# Side-chain review of a minibinder against a Microbacterium DF family (seleno)protein

Target sequence: MNIELLHIAGCPSWVEAGRRVSEALREAGHDGAVLRYRLIQTEEDAAAVQFAGSPTITLNGNDLFPGSDRSDDLACRVYNTPAGLAGMPTVEQIREAITAYVD

Starting binder, 78 residues: GNNSKEKMKTVIVSFNVNGKPFKMLFNMPEEYKDLREYVQYAVESMLPEFPDEEGLKILRELLKKLREGKAEIIVKDR

In silico complex, binder last:
């Protein structure tokens, strides 16, 4: 299982998003999974991966939240959560997405 | 992966925060015609309980720029 957090420097939410991914991995029983961080610096960097705004969370190179099209734009991503629009998904959303992927 | 058949479109909003360029990516219903109205509504709905202090500052600046007509809004094709 290869899990990555794709982020840009201008979007401050990536540290908290990383903590949420780590917590979701623990809750889903994947304590041994390693979260890797990938800094996207250019539109060319974004084009090389499945980036859809910062943060994008990929599992084996695929966006965990595939409702958004990939984008070369270096932009901050808006997520829909049960509490409203936010700059990152909730721990529960991430855990459910991981579980659905591996099942 | 999932595709865009859910009648959503990707909208990029560009504006400046203290002279630095900034972009936000929204997914909005394809049938919605007034891009500014939708983005402004979305930003206003995010403000009350936004969990990130730096993010909140960015959203407040965006709302100001939207009201001033100083935010560029474009629809991206995929």
């Amino acid at each position: 299982m290869n899990i990555e957090l794709l982020h840009i420097a201008g979007c401050p939410s990536w540290v908290e998003a990383g903590r949420r991914v780590s917590e979701a991995l623990r809750e889903a029983g994947h304590d041994g999974a390693v979260l890797r961080y990938r800094l996207i610096q250019t539109e060319e960097d974004a084009a090389a991966v499945q980036f859809a705004g910062s943060p994008t969370i990929t599992l084996n190179g695929n966006d965990l939240f595939p409702g958004s099209d990939r984008s070369d734009d270096l932009a901050c991503r808006v997520y829909n959560t049960p509490a409203g629009l936010a700059g990152m998904p909730t721990v529960e959303q991430i855990r459910e997405a991981i579980t659905a992927y591996v099942d | 992966g999932n595709n865009s058949k859910e009648k959503m479109k990707t909208v990029i909003v560009s504006f400046n925060v203290n002279g630095k360029p900034f972009k936000m990516l929204f997914n909005m219903p394809e049938e919605y015609k007034d891009l500014r109205e939708y983005v402004q509504y979305a930003v206003e709905s995010m403000l009350p309980e936004f969990p990130d202090e730096e993010g909140l500052k960015i959203l407040r600046e965006l709302l100001k720029k939207l009201r001033e007509g100083k935010a560029e809004i474009i629809v991206k094709d995929r």

The binder's second strand paired with the target's backbone at Cys76 and Val78. Its first helix met target Leu85 and Ala86, its second reached Pro12, and its Lys23 and Lys76 formed salt bridges with target Asp73.

All structures and binding effects were computed from predicted interfaces, not measured. Each candidate was built on and compared with the template, the best design up to that point. Substituted positions always belong to the binder.

## 1. F22M

Phe22, on the second strand, rested against target Cys76. Swapped into the template, F22M left predicted binding about the same and was not kept. Methionine only grazed target Gly10, suggesting that the ring's contact contributed little.

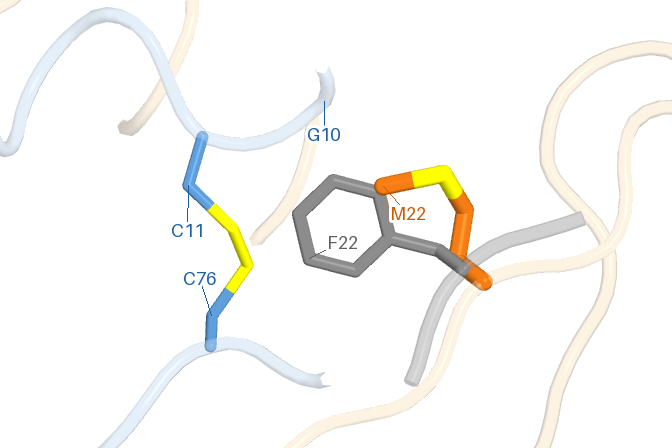
F22M beside target Gly10, Cys11 and Cys76, with the old side chain gray, the new one orange and target residues blue. Here and below, any dashes link polar atoms that lie close in one sampled model; a bond that most other predictions lack is treated as absent in the text.

## 2. I12L

Ile12, on the first strand, lay against target Asp73. I12L was classed as affinity-enhancing in the prediction and entered the template. Leucine kept that contact, while binder Leu25 gained packing on target Ala75. Moving the side-chain branch outward may have let the neighboring strand settle closer.

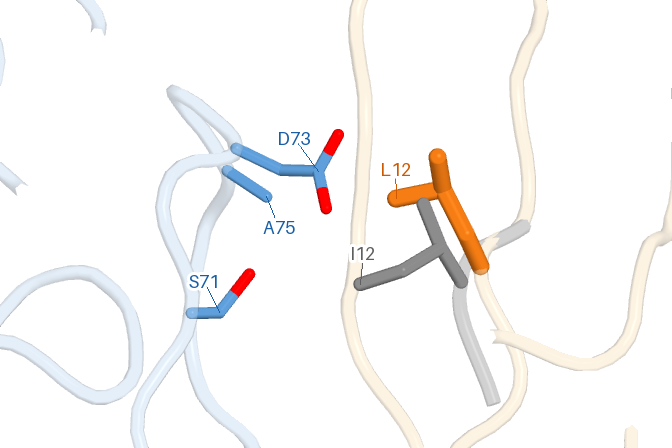
I12L with target Ser71, Asp73 and Ala75.

## 3. E49N

Glu49, in the first helix, brushed target Ala83. The computed verdict on E49N was a gain, and it was carried forward. Asparagine made no persistent target contact, so the contacts did not explain the improvement.

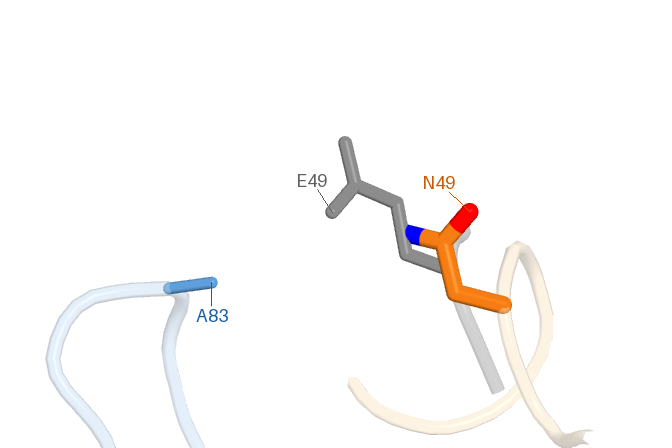
E49N near target Ala83.

## 4. L12E/F26P/D52E

Leu12 touched target Asp73, second-strand Phe26 covered Val78, and loop residue Asp52 grazed Pro12. The binder carrying L12E/F26P/D52E was predicted to underperform the template badly and was dropped. No reliable bound arrangement emerged. Proline lacks the backbone NH used in strand pairing, and Glu12 could have repelled target Asp73, but neither effect was isolated.

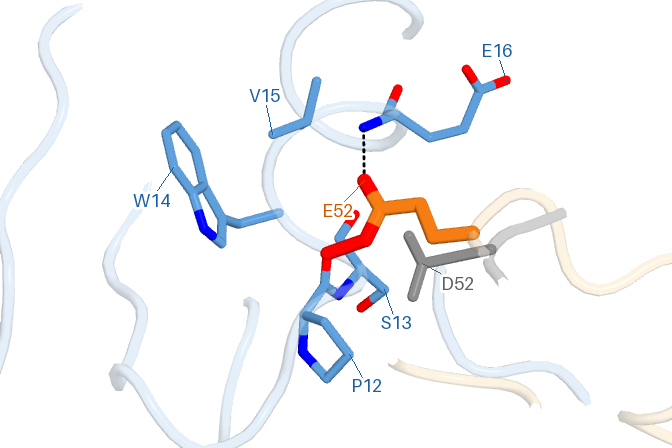
D52E with target Pro12 through Glu16.

## 5. M24L/P51N

Second-strand Met24 spanned target Cys76 and Val78, while Pro51, in the loop between the helices, sat against Glu16 and Met88. With M24L/P51N, modelled affinity fell sharply, and the template stayed. Leucine reached only Cys76, and asparagine held no lasting contact. Reduced nonpolar packing at either position could have been responsible.

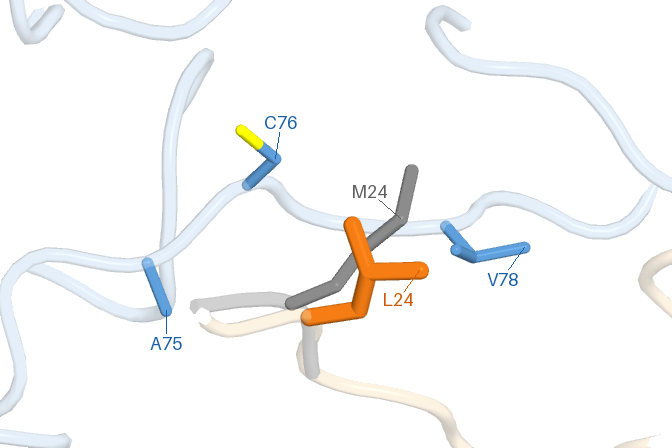
M24L with target Ala75, Cys76 and Val78.

## 6. L12Y/F26D/M46H

Leu12 met target Asp73, Phe26 met Val78, and first-helix Met46 nestled among Val78, Leu85 and Ala86. With L12Y/F26D/M46H, the candidate likely ranked far below the template as a binder and was discarded. Its placement on the target was uncertain. Putting polar groups against a hydrophobic patch was a plausible cost, though no single substitution could be blamed.

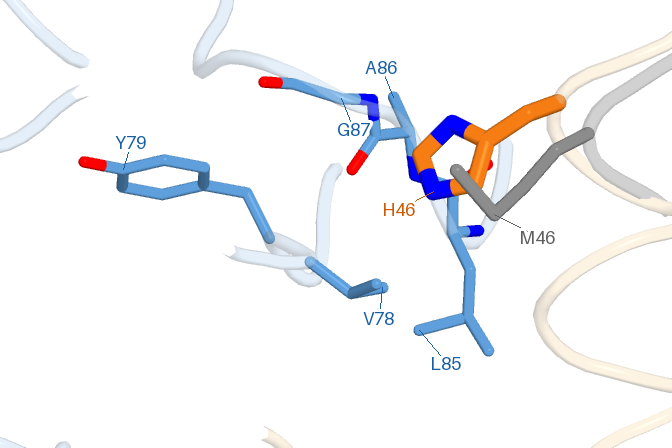
M46H laid onto the template's pose, with target Val78, Tyr79, Leu85, Ala86 and Gly87.

## 7. T10Q

Thr10, on the first strand, barely reached target Asp69. Introducing T10Q did not appreciably alter predicted binding, so threonine remained. Glutamine added a hydrogen bond to the Asp69 backbone, which perhaps only replaced bonds to water.

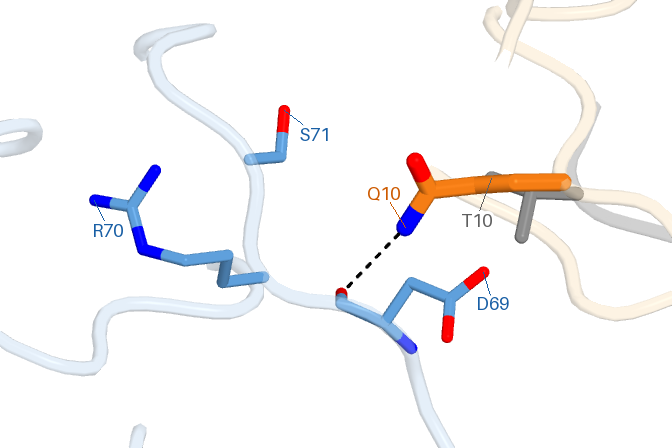
T10Q with target Asp69, Arg70 and Ser71.

## 8. S45I

Ser45, in the first helix, lightly touched target Leu85. The prediction classed S45I as affinity-reducing, and it was rejected. Isoleucine did pack against Leu85, but may have covered nearby polar backbone groups without offering them a hydrogen bond.

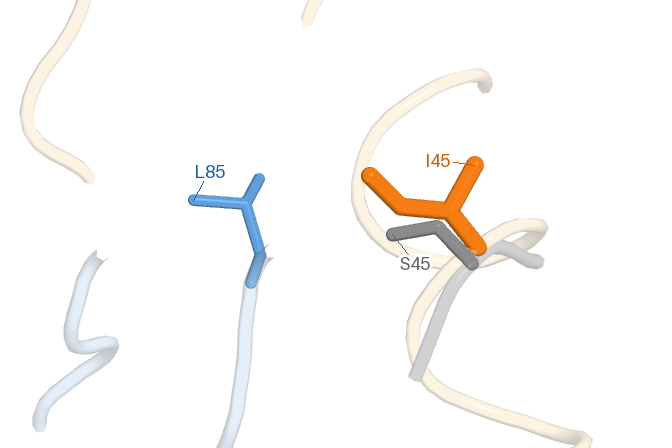
S45I beside target Leu85.

## 9. M46Y

Met46 bridged target Val78, Leu85 and Ala86. M46Y came out as a large computed loss and was not retained. Tyrosine packed along Leu85, Ala86 and Gly87 and hydrogen-bonded to the backbone of the latter two. New packing also appeared elsewhere, including binder Ala42 on target Leu85. However, position 46 lost Val78, suggesting that methionine's flexible fit mattered more than the added contacts.

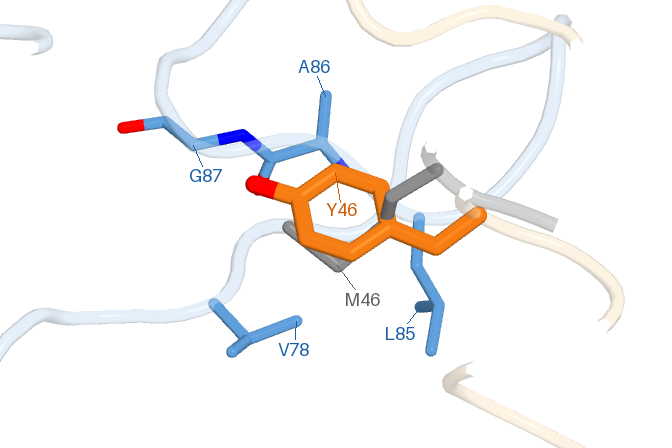
M46Y with target Val78, Leu85, Ala86 and Gly87.

## 10. K23Y

In the template, second-strand Lys23 lay on target Ala75 and paired backbone to backbone with Cys76. The K23Y binder was expected to fall well short of the template and was set aside. Tyrosine preserved both interactions, and binder Phe22 gained packing on target Cys76, so the contacts did not account for the drop. Losing a positive charge near target Asp73 was one possible cause.

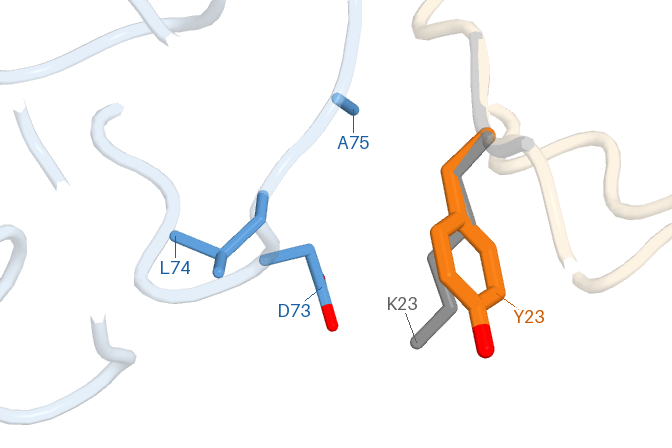
K23Y with target Asp73, Leu74 and Ala75.

## 11. F50E/D52Q

In the loop between the helices, Phe50 skimmed target Ser13 and Gly87, and Asp52 skimmed Pro12. F50E/D52Q raised predicted affinity substantially and became the template. Glu50 only brushed Ser13, but Gln52 packed on Glu16 and hydrogen-bonded to the backbone of Pro12 and Glu16. Binder Asn49 now packed on target Ala83 and bonded to the Ala83 and Leu85 backbone. A neutral amide plausibly suited acidic Glu16 better than aspartate had, although the two substitutions were never separated.

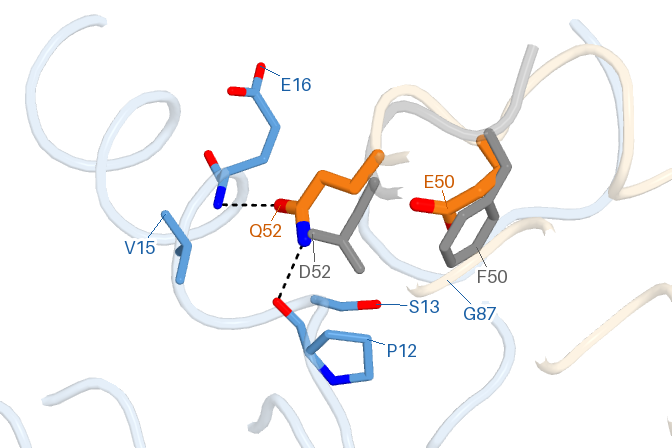
F50E/D52Q with target Pro12, Ser13, Val15, Glu16 and Gly87.

## 12. S45T

Ser45 still made only slight contact with target Leu85. With S45T, the candidate likely ranked alongside the template as a binder, and serine stayed. Threonine packed on Gly84 and Leu85. Its retained hydroxyl may explain why it was tolerated where isoleucine was not.

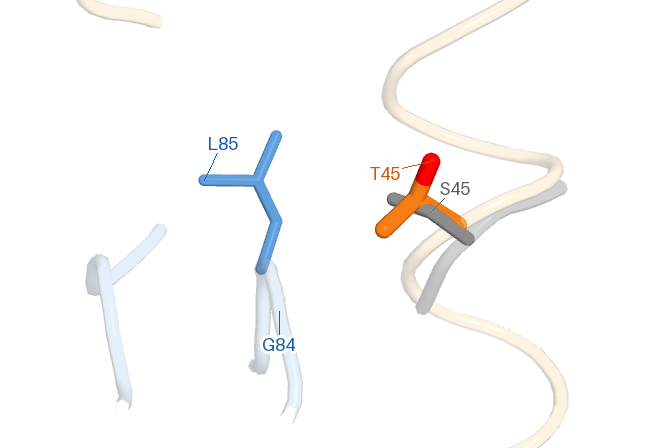
S45T with target Gly84 and Leu85.

## 13. M24I

Met24 lay across target Cys76 and Val78. Placed in the template, M24I impaired predicted binding and was not adopted. Isoleucine kept only Cys76, as leucine had, and binder Gln52 lost its packing and hydrogen bond with target Glu16. The shorter, branched side chains apparently lacked methionine's reach.

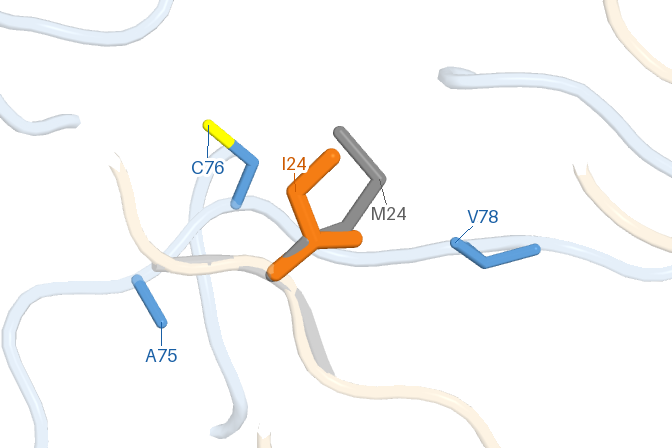
M24I with target Ala75, Cys76 and Val78.

## 14. F22M/M28A/S45E

Phe22 now rested on target Gly10, second-strand Met28 had no regular target contact, and Ser45 grazed Leu85. F22M/M28A/S45E was classed as affinity-enhancing by the calculation, and all three entered the template. Met22 brushed Gly10 and Cys76, while Ala28 stayed clear of the target. Glu45 packed on Gly84 and Leu85 and hydrogen-bonded to the Leu85 backbone, and binder Asn49 added packing on target Ala86. A long side chain with a polar tip plausibly suited position 45, but its contribution was not isolated.

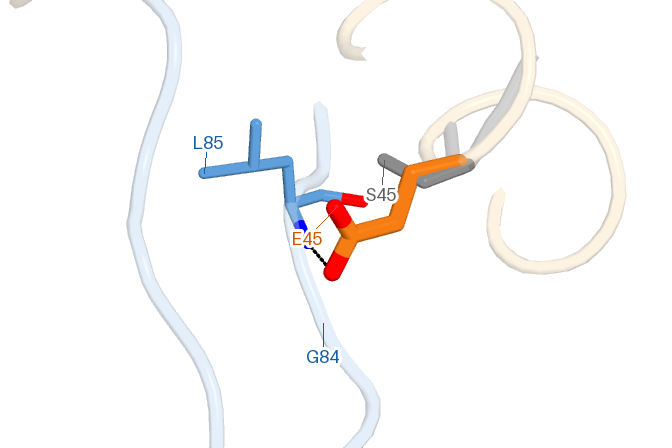
S45E with target Gly84 and Leu85.

## 15. K23A/E45G/G55I

Lys23 engaged target Ala75 and Cys76, Glu45 held Gly84 and Leu85, and second-helix Gly55 scarcely met Pro12. The modelled verdict on K23A/E45G/G55I was a heavy loss, leaving the template in place. Ala23 kept lysine's contacts, Ile55 packed on Pro12 and Ser13, and binder Arg78 reached target Asp69. Gly45 lost contact altogether, binder Asn49 released target Leu85 and Ala86, and binder Pro51 left target Glu16. A loosened first helix, the missing lysine charge or crowding by isoleucine could each have contributed.

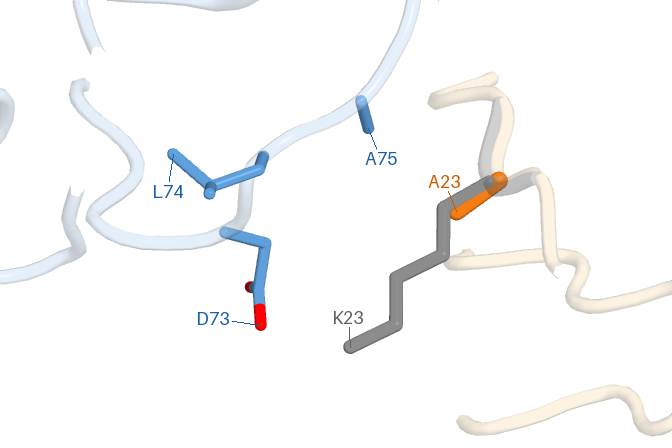
K23A with target Asp73, Leu74 and Ala75.

## 16. L25M/M46Q/E54I

Second-strand Leu25 touched target Ala75 and paired with the Cys76 backbone, Met46 covered Val78, Leu85 and Ala86, and second-helix Glu54 lay on Pro12. The binder carrying L25M/M46Q/E54I trailed the template by a wide predicted margin and was dropped.

The binder shifted on the target. Met25 added packing on Ala52 and Ser71 and backbone pairing with Val78, Ile54 added Ser13, and binder Thr10 and Lys23 engaged target Asp69 and Asp73, respectively. Gln46, however, touched only Gly84 and Leu85. Binder Met24 lost target Cys76, and Glu45 lost Gly84 and its hydrogen bond to Leu85. Disrupted packing around position 46 would agree with M46Y, though the other substitutions could have shared the blame.

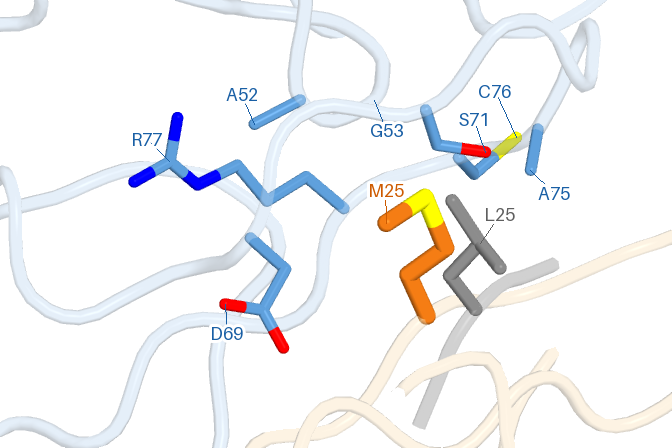
L25M with target Ala52, Gly53, Asp69, Ser71, Ala75, Cys76 and Arg77.

## The resulting design and what the target favors

Candidate 14 was the best overall, carrying I12L/F22M/M28A/S45E/E49N/F50E/D52Q. Its interface was confidently modelled, and its predicted binding was far better than the starting design's.

Final binder: GNNSKEKMKTVLVSFNVNGKPMKMLFNAPEEYKDLREYVQYAVEEMLPNEPQEEGLKILRELLKKLREGKAEIIVKDR

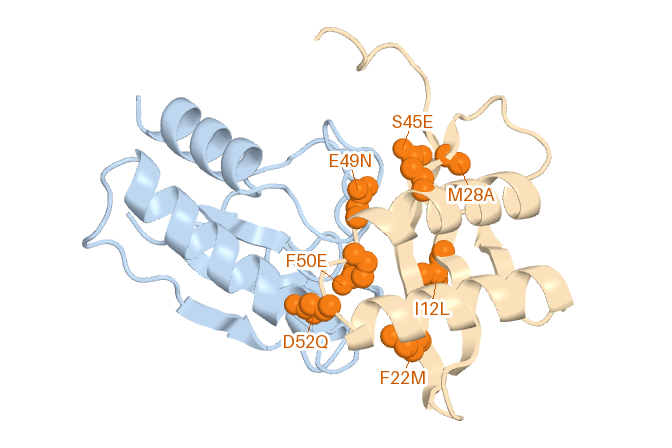
The final complex, with the target pale blue, the binder pale orange and side chains that differ from the start as orange spheres.

The predictions favored a binder strand paired with target Cys76 through positions 23 and 25, beside a nonpolar cluster of binder Met24, Phe26 and Met46 on target Val78. Methionine was preferred at 24 and 46, where every replacement with a modelled contact lost Val78. Near target Asp73, they favored leucine at 12 and lysine at 23, while binder Lys76 supplied the salt bridge.

Along target Ala83 to Ala86, the best design used polar side chains able to bond to backbone, Glu45 and Asn49. At the target's Pro12 to Glu16 helix, it used Pro51, Glu54 and Ile58 for packing and the neutral amide of Gln52 for hydrogen bonds. Positions 10 and 22 tolerated the alternatives tried.

The predictions argued against tyrosine at 23 or 46, isoleucine at 24 or 45 and, less certainly, proline or aspartate at 26. Extra contacts did not improve predicted binding when they came at the expense of packing on target Val78.